# Nanobody variants against a host attachment protein

The target is the host attachment protein of a Pseudomonadota bacterium.

Target sequence: MKSPRTWIVIVDAHAARFFERLAPGSSVVERPELALTAPPRAPERGRAPRVQESVGPARHRIEARTPPRVAHERAFLEKVAQQLGSYAEADAFDQIIISAPARAAGLLKPALPRAVNAKLKDVWIKDLVHEGAPDIERRLNDR

Starting nanobody, numbered sequentially rather than by an antibody scheme: QVQLQESGGGLVQPGGSLRLSCAASGTNLEESVVGWYRQAPGKERELVASIIIIALAKYAESVEGRFTISRDNVKNTLYLQMNSLKPEDTAMYYCRDFFTQSWGQGTQVTVSS

Predicted starting complex, target first:
Amino acid sequence: MKSPRTWIVIVDAHAARFFERLAPGSSVVERPELALTAPPRAPERGRAPRVQESVGPARHRIEARTPPRVAHERAFLEKVAQQLGSYAEADAFDQIIISAPARAAGLLKPALPRAVNAKLKDVWIKDLVHEGAPDIERRLNDR
Amino acid sequence: QVQLQESGGGLVQPGGSLRLSCAASGTNLEESVVGWYRQAPGKERELVASIIIIALAKYAESVEGRFTISRDNVKNTLYLQMNSLKPEDTAMYYCRDFFTQSWGQGTQVTVSS
Repeated sequence: MKSPRTWIVIVDAHAARFFERLAPGSSVVERPELALTAPPRAPERGRAPRVQESVGPARHRIEARTPPRVAHERAFLEKVAQQLGSYAEADAFDQIIISAPARAAGLLKPALPRAVNAKLKDVWIKDLVHEGAPDIERRLNDR
Repeated sequence: QVQLQESGGGLVQPGGSLRLSCAASGTNLEESVVGWYRQAPGKERELVASIIIIALAKYAESVEGRFTISRDNVKNTLYLQMNSLKPEDTAMYYCRDFFTQSWGQGTQVTVSS
């Protein structure tokens, strides 16, 4: 019986880093060639609306819209989800663990394709984007 | 428009070798996840080999050690070298680009004893 290959993908709103464990008990190795980085975002207006701007509908958005920063982050995380789907379908891994801080996880999880969810072992709601392979390995071993 | 064209199939005796090619246009295989599937009569299509990116390749257990997937980035062409062919390798072989979800038309491989 072939031991499962596990991917550990560390995601935040700006980057995704990929780690691989070939079998239970093996070392964790980073795969930097798989890394994803969000493209730069155009500057946004930073000024908050004023109270007296309630005159007429021309000054207010008719519907609630995702703020530009969040829309940009959602687009990146949807791309991450799509690429994870392609990797899952190509049998790149047998199991996947995804780490993301709460807001990024909230944007990423609904976008995950069925192929990814079928192999999803765990989701860590933590910001681990700066951790290295030894730290990731230690977390896997604490289970 | 993404187009994938397989070639190199044919009739071969058990123990023989074939090299399949998949020429791509409208997509850059170097920047994608690509692979080969096969479908024998009456069976579901199955993944045979894939290149996840640059240097990482995966194989089905049934073909490991006998088949080699490779990619020529200058020609934008995916290959499958099939050695030590067996009758159970008889199938229609398809190239796939996973990012664009594109398929080729397939090329028939028949291994007759």

Every structure and effect below comes from comparing computed models, not from measurement.

## Variant 1

Problem: The starting nanobody is the template until a variant outperforms it. Evaluate S50→N, I53→R and F98→N: better binder, worse binder, or equivalent?

Solution: A far worse binder, by prediction. In the template's CDR2, S50 hydrogen-bonds to the backbone of target A90, and I53 lies against target L34. In CDR3, F98 rests on target S86, E89 and A90. The variant has no reliable pose, perhaps because two hydrophobic contacts become polar.

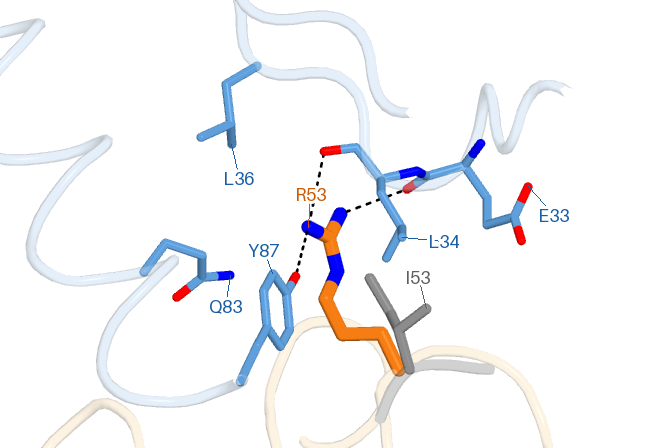
I53→R near target E33, L34 and Y87, with the old side chain gray, the new one orange and target residues blue. Only one of the repeated predictions is pictured each time, with dashes for its possible hydrogen bonds; some don't hold up in repeat predictions, and the text doesn't count them.

## Variant 2

Problem: Are the CDR2 changes S50→G, I52→V and L56→I tolerated without loss of affinity?

Solution: No, predicted affinity drops sharply. I52 nestles against target W7, Y87 and A92, whereas L56 only grazes target R5 and E20. Shortening I52 and removing the S50 hydroxyl may loosen the interface, but no dependable pose emerges to show this.

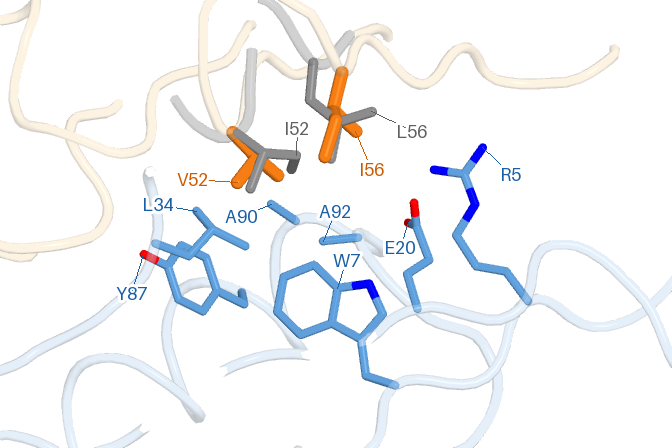
I52→V and L56→I with target R5, W7, E20, Y87 and A92.

## Variant 3

Problem: Is the combination S50→D, F98→L and F99→L expected to be affinity-enhancing or affinity-reducing?

Solution: Expected to be strongly reducing, with no settled binding mode. The two CDR3 rings cover a target helix, F99 contacting its Q83 and S86. Leucines offer less surface, and aspartate at 50 may be repelled by the backbone carbonyl of target A90.

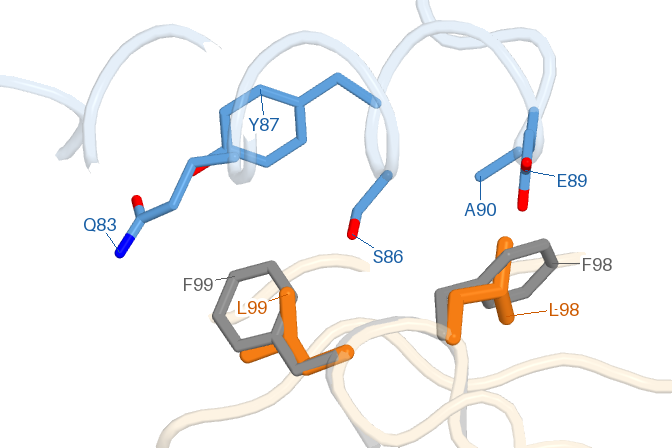
F98→L and F99→L overlaid on the template's pose, beside target Q83, S86, E89 and A90.

## Variant 4

Problem: Classify the I52→G, I53→T variant as affinity-enhancing, affinity-reducing, or neutral.

Solution: Strongly affinity-reducing in the model, which cannot place the nanobody with confidence. Glycine removes the side chain facing target W7, Y87 and A92, while threonine brings a hydroxyl toward target L34. Lost hydrophobic packing is a plausible cause.

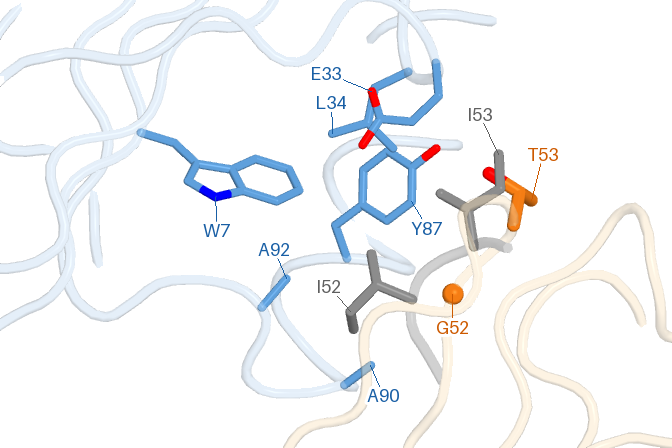
I52→G and I53→T overlaid on the template's pose, near target W7, L34, Y87 and A92.

## Variant 5

Problem: If the template acquires V33→Y, S50→Y and F99→Y, which direction would binding move?

Solution: Steeply downward, the prediction suggests. V33, in CDR1, contacts target Y87, and S50 reaches the target backbone. Tyrosines may crowd both places, and F99→Y adds a hydroxyl near target Q83 and S86. Without a credible pose, their roles remain uncertain.

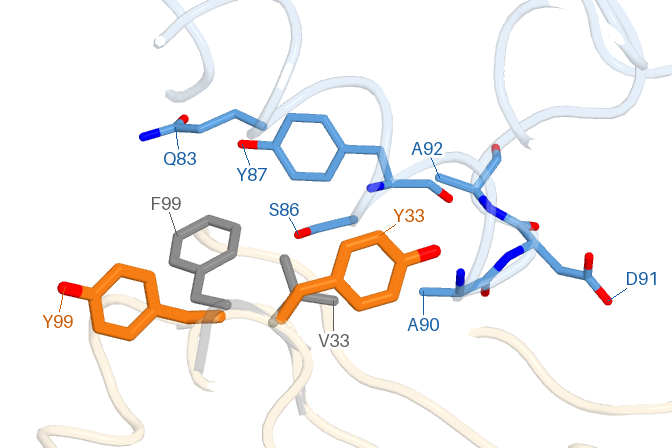
V33→Y and F99→Y overlaid on the template's pose, near target Q83, S86 and Y87.

## Variant 6

Problem: Evaluate I53→L with the CDR3 change Q101→G: better binder, worse binder, or equivalent?

Solution: A worse predicted binder. L53 keeps the contact with target L34 and adds target Y87, while position 101 makes no consistent contact either way. However, target S86 loses both its hydrogen bond to the F98 backbone and its packing with F99. Glycine's flexibility might unsettle CDR3, or leucine might shift the fit.

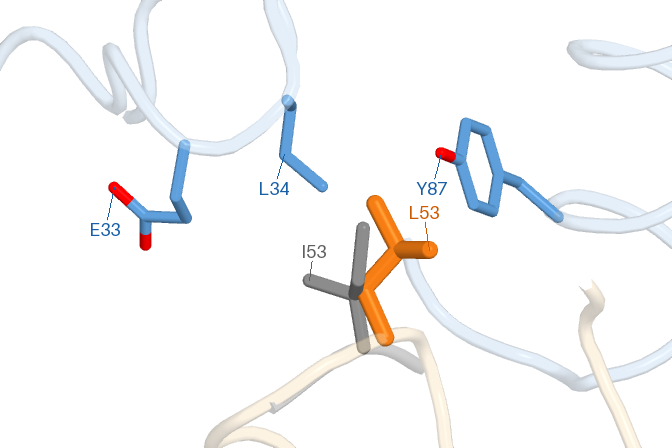
I53→L beside target E33, L34 and Y87.

## Variant 7

Problem: Is F98→W tolerated without loss of affinity?

Solution: No, modelled affinity falls heavily, and the pose becomes unreliable. F98 fits against target S86, E89 and A90, with its backbone hydrogen-bonded to S86. Tryptophan is also aromatic, so this single change suggests that its larger ring does not suit the space.

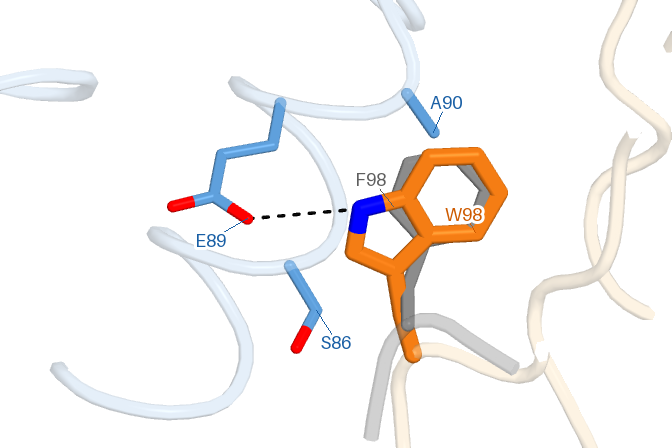
F98→W beside target S86, E89 and A90.

## Variant 8

Problem: Are V33→N, S50→G and I53→V together expected to enhance or reduce affinity?

Solution: Expected to reduce it greatly, leaving no trustworthy pose. The changes put an amide beside target Y87, remove the hydroxyl near target A90 and shorten the side chain facing target L34. Any of these could contribute.

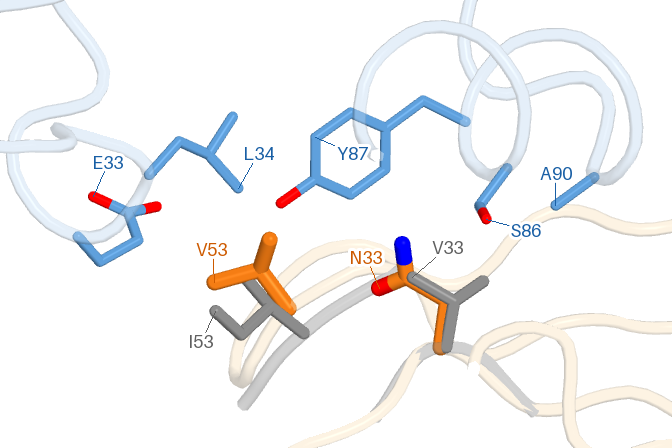
V33→N and I53→V overlaid on the template's pose, near target L34 and Y87.

## Variant 9

Problem: Classify the V33→G, R96→L, F99→Y variant as affinity-enhancing, affinity-reducing, or neutral.

Solution: Predicted to be strongly affinity-reducing. R96, in CDR3, forms a salt bridge with target E89 that leucine cannot make. Glycine removes the side chain touching target Y87, and position 99 gains a hydroxyl. No convincing complex forms, and the causes cannot be separated.

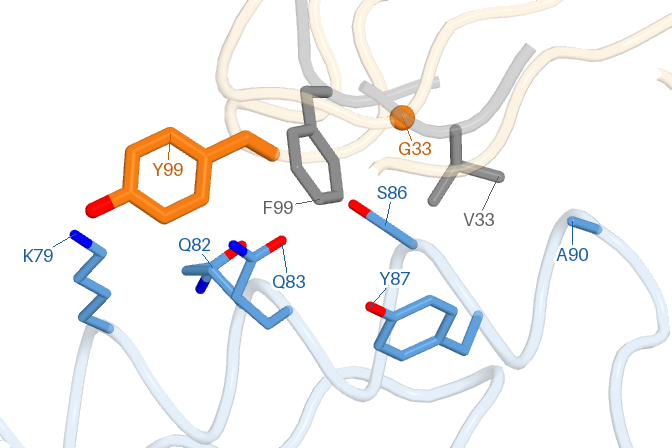
V33→G and F99→Y near target Q83, S86, Y87 and A90.

## Variant 10

Problem: If the template acquires I54→R in CDR2, which direction would binding move?

Solution: Probably nowhere; predicted binding stays about flat. I54 has no lasting target contact, and arginine only brushes target E33. Opposite charges at an interface's edge may contribute little unless they pair firmly.

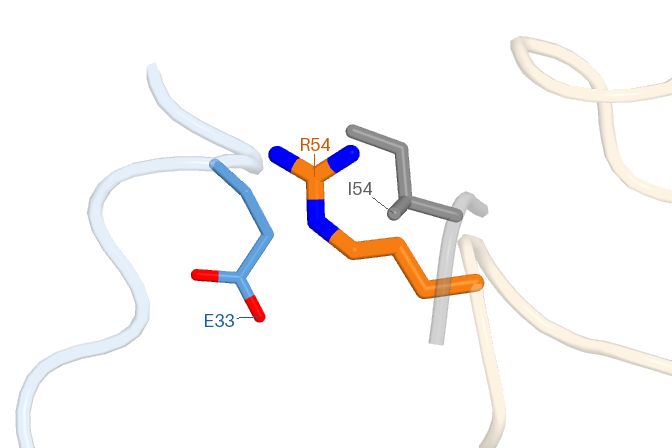
I54→R near target E33.

## Variant 11

Problem: Evaluate I52→Y with F99→Y: better binder, worse binder, or equivalent?

Solution: A much worse binder in the model, with no well-defined pose. The space that I52 fills among target W7, Y87 and A92 may be too tight for tyrosine. Yet F99→Y, facing target Q83 and S86, also appears in variants 5 and 9 and could share responsibility.

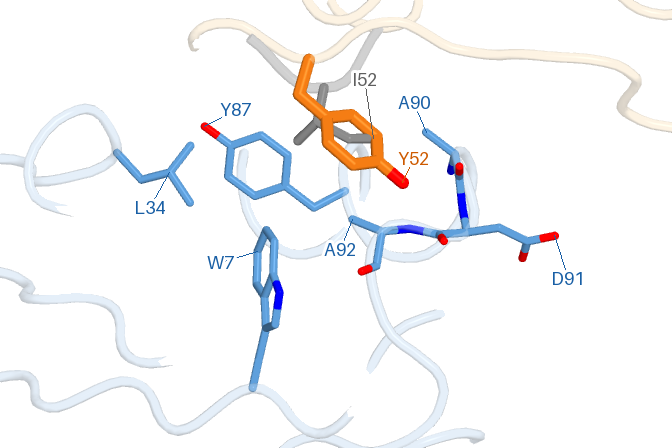
I52→Y overlaid on the template's pose, among target W7, Y87 and A92.

## Variant 12

Problem: Is F99→S tolerated without loss of affinity?

Solution: Yes, and predicted affinity even improves, making this the new template. Serine gives up the ring's packing on target Q83 and S86, retaining only a faint touch on S86. Meanwhile, V33 gains contact with target S86, and I53 with target E33. The smaller side chain may let the nanobody settle differently.

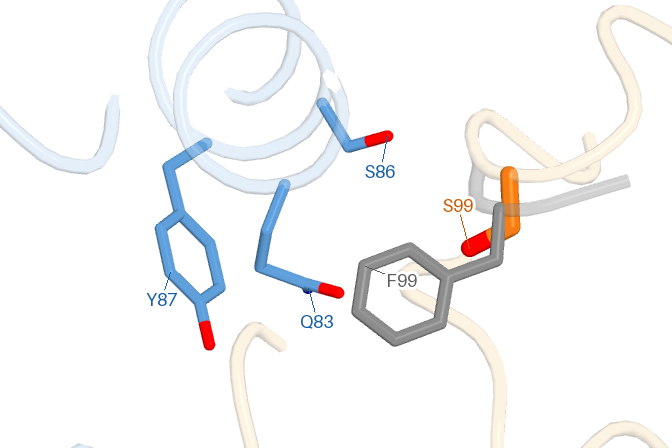
F99→S beside target Q83, S86 and Y87.

## Variant 13

Problem: Is the combination I53→V, R96→L and S99→W expected to be affinity-enhancing or affinity-reducing?

Solution: Expected to be sharply reducing, with no dependable pose. Valine offers less surface to target E33 and L34, and tryptophan adds bulk near target S86. As in variant 9, leucine removes the salt bridge to target E89, a plausible but unproven shared cause.

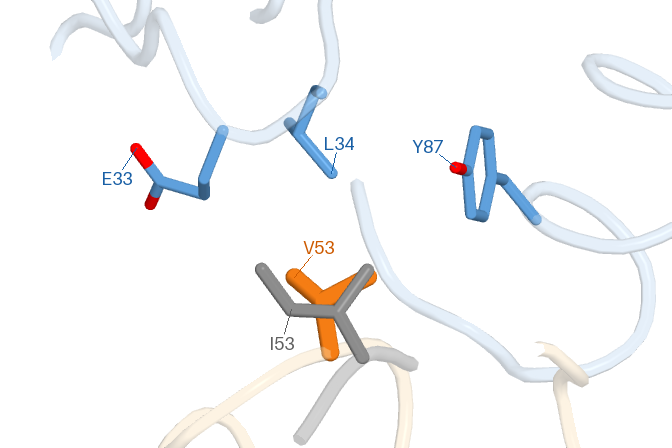
I53→V beside target E33, L34 and Y87.

## Variant 14

Problem: Classify the I53→H, R96→K, S99→A variant as affinity-enhancing, affinity-reducing, or neutral.

Solution: About neutral by prediction, so the template stays. Histidine still contacts target E33 and L34, lysine keeps the salt bridge to target E89, and alanine, like serine, skims target S86. The nanobody's K58 also gains a hydrogen bond to the backbone of target D91. Each replacement seems to preserve its predecessor's role.

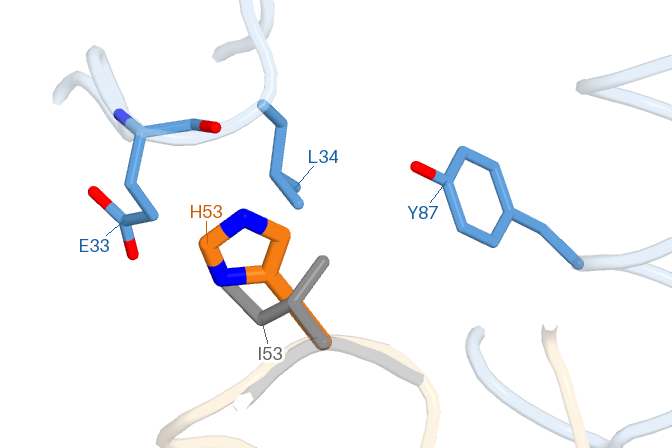
I53→H beside target E33, L34 and Y87.

## Variant 15

Problem: If the template acquires L56→S, K58→R and S99→F, which direction would binding move?

Solution: Upward, the model predicts, and all three changes enter the template. In CDR2, K58 lies against target D91. R58 instead hydrogen-bonds to the backbone of target A92 and rests on target R5, despite their like charges. Arginine's flat tip, rich in hydrogen-bond donors, may suit this site.

The restored F99 covers target Q83, S86 and Y87, while position 56 makes no steady contact before or after. I53 trades target E33 for Y87, and I54 picks up E33. V33 loses target S86, and I52 loses target A90. No single change can take the credit.

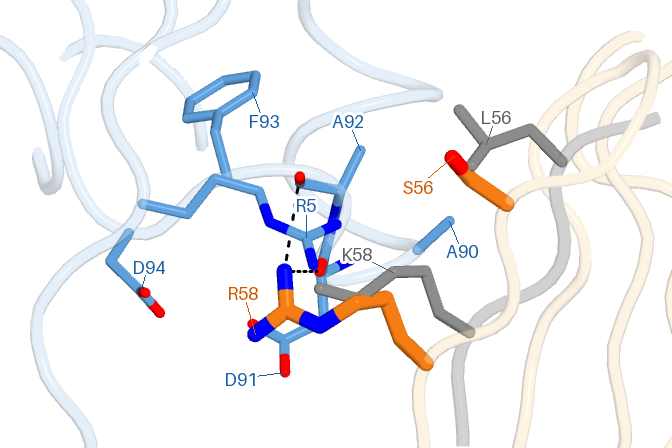
K58→R and L56→S near target R5, D91, A92 and D94.

## Variant 16

Problem: Evaluate V33→Y with I53→F: better binder, worse binder, or equivalent?

Solution: A far worse predicted binder, lacking a reliable pose. V33 and I53 both contact target Y87, and I53 also meets target L34. Two added aromatic rings may overcrowd this patch.

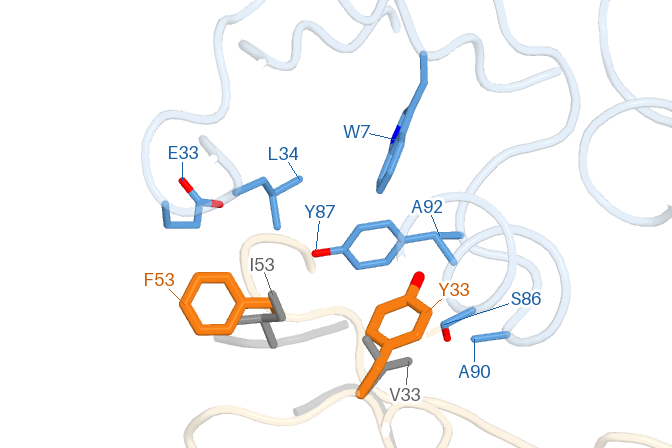
V33→Y and I53→F overlaid on the template's pose, around target L34 and Y87.

## Variant 17

Problem: Are the CDR2 changes I54→R and A57→I tolerated without loss of affinity?

Solution: Yes, and computed affinity improves, so both are kept. I54 rests on target E33, which arginine only grazes, and neither residue at 57 steadily touches the target. These contacts do not explain the gain. I54→R alone is neutral in variant 10, but on a different template, so A57→I cannot simply be credited.

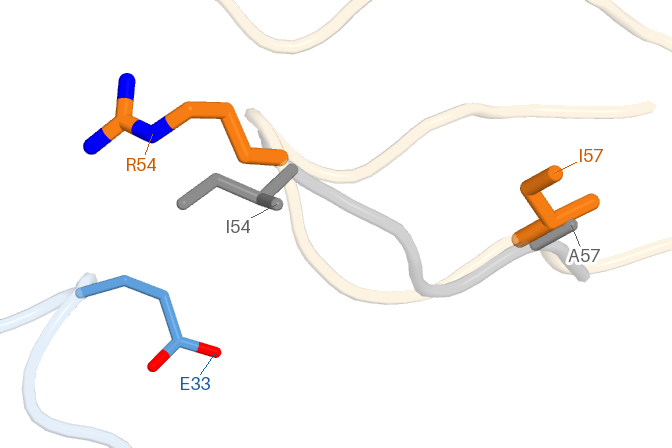
I54→R and A57→I with target E33.

## The final design

Variant 17 is the best overall and is predicted to bind far better than the start. It carries I54→R, L56→S, A57→I and K58→R, with F99 restored.

Final sequence: QVQLQESGGGLVQPGGSLRLSCAASGTNLEESVVGWYRQAPGKERELVASIIIRASIRYAESVEGRFTISRDNVKNTLYLQMNSLKPEDTAMYYCRDFFTQSWGQGTQVTVSS

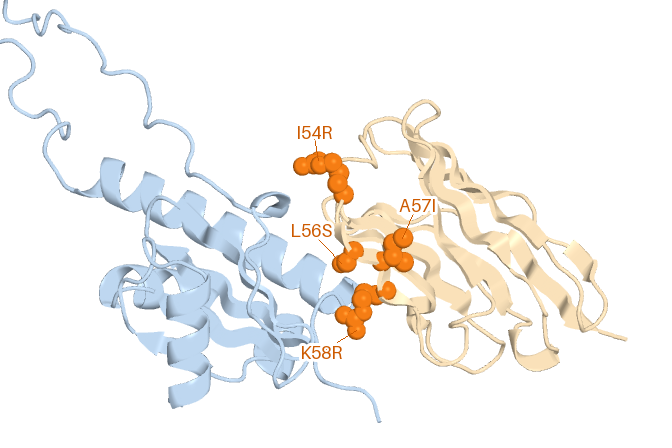
The final complex, with the target pale blue, the nanobody pale orange and side chains differing from the start as orange spheres.

## What this target wants from a binder

The predictions favor compact hydrophobic side chains around target Y87. V33, I52 and I53 all contact it, with I52 also reaching target A92 and I53 target L34. Histidine at 53 is tolerated in one combination. Framework L47 covers target A90 and D91, and the small S50 hydrogen-bonds to the backbone of A90.

Along the same target helix, the models favor phenylalanine at 98 and a positive charge at 96, arginine or lysine, to pair with target E89. Position 99 is more permissive, accepting serine, alanine or phenylalanine in different settings. Arginine at 58 appears well suited to the adjoining target loop: in the final model it forms salt bridges with D91 and D94 and hydrogen bonds to the backbone of D91 and A92.

The clearest change to avoid is F98→W. The predictions also disfavor variants that replace V33, S50 or I52, remove the charge at 96, or put tyrosine at 99, although these changes appear only in combinations.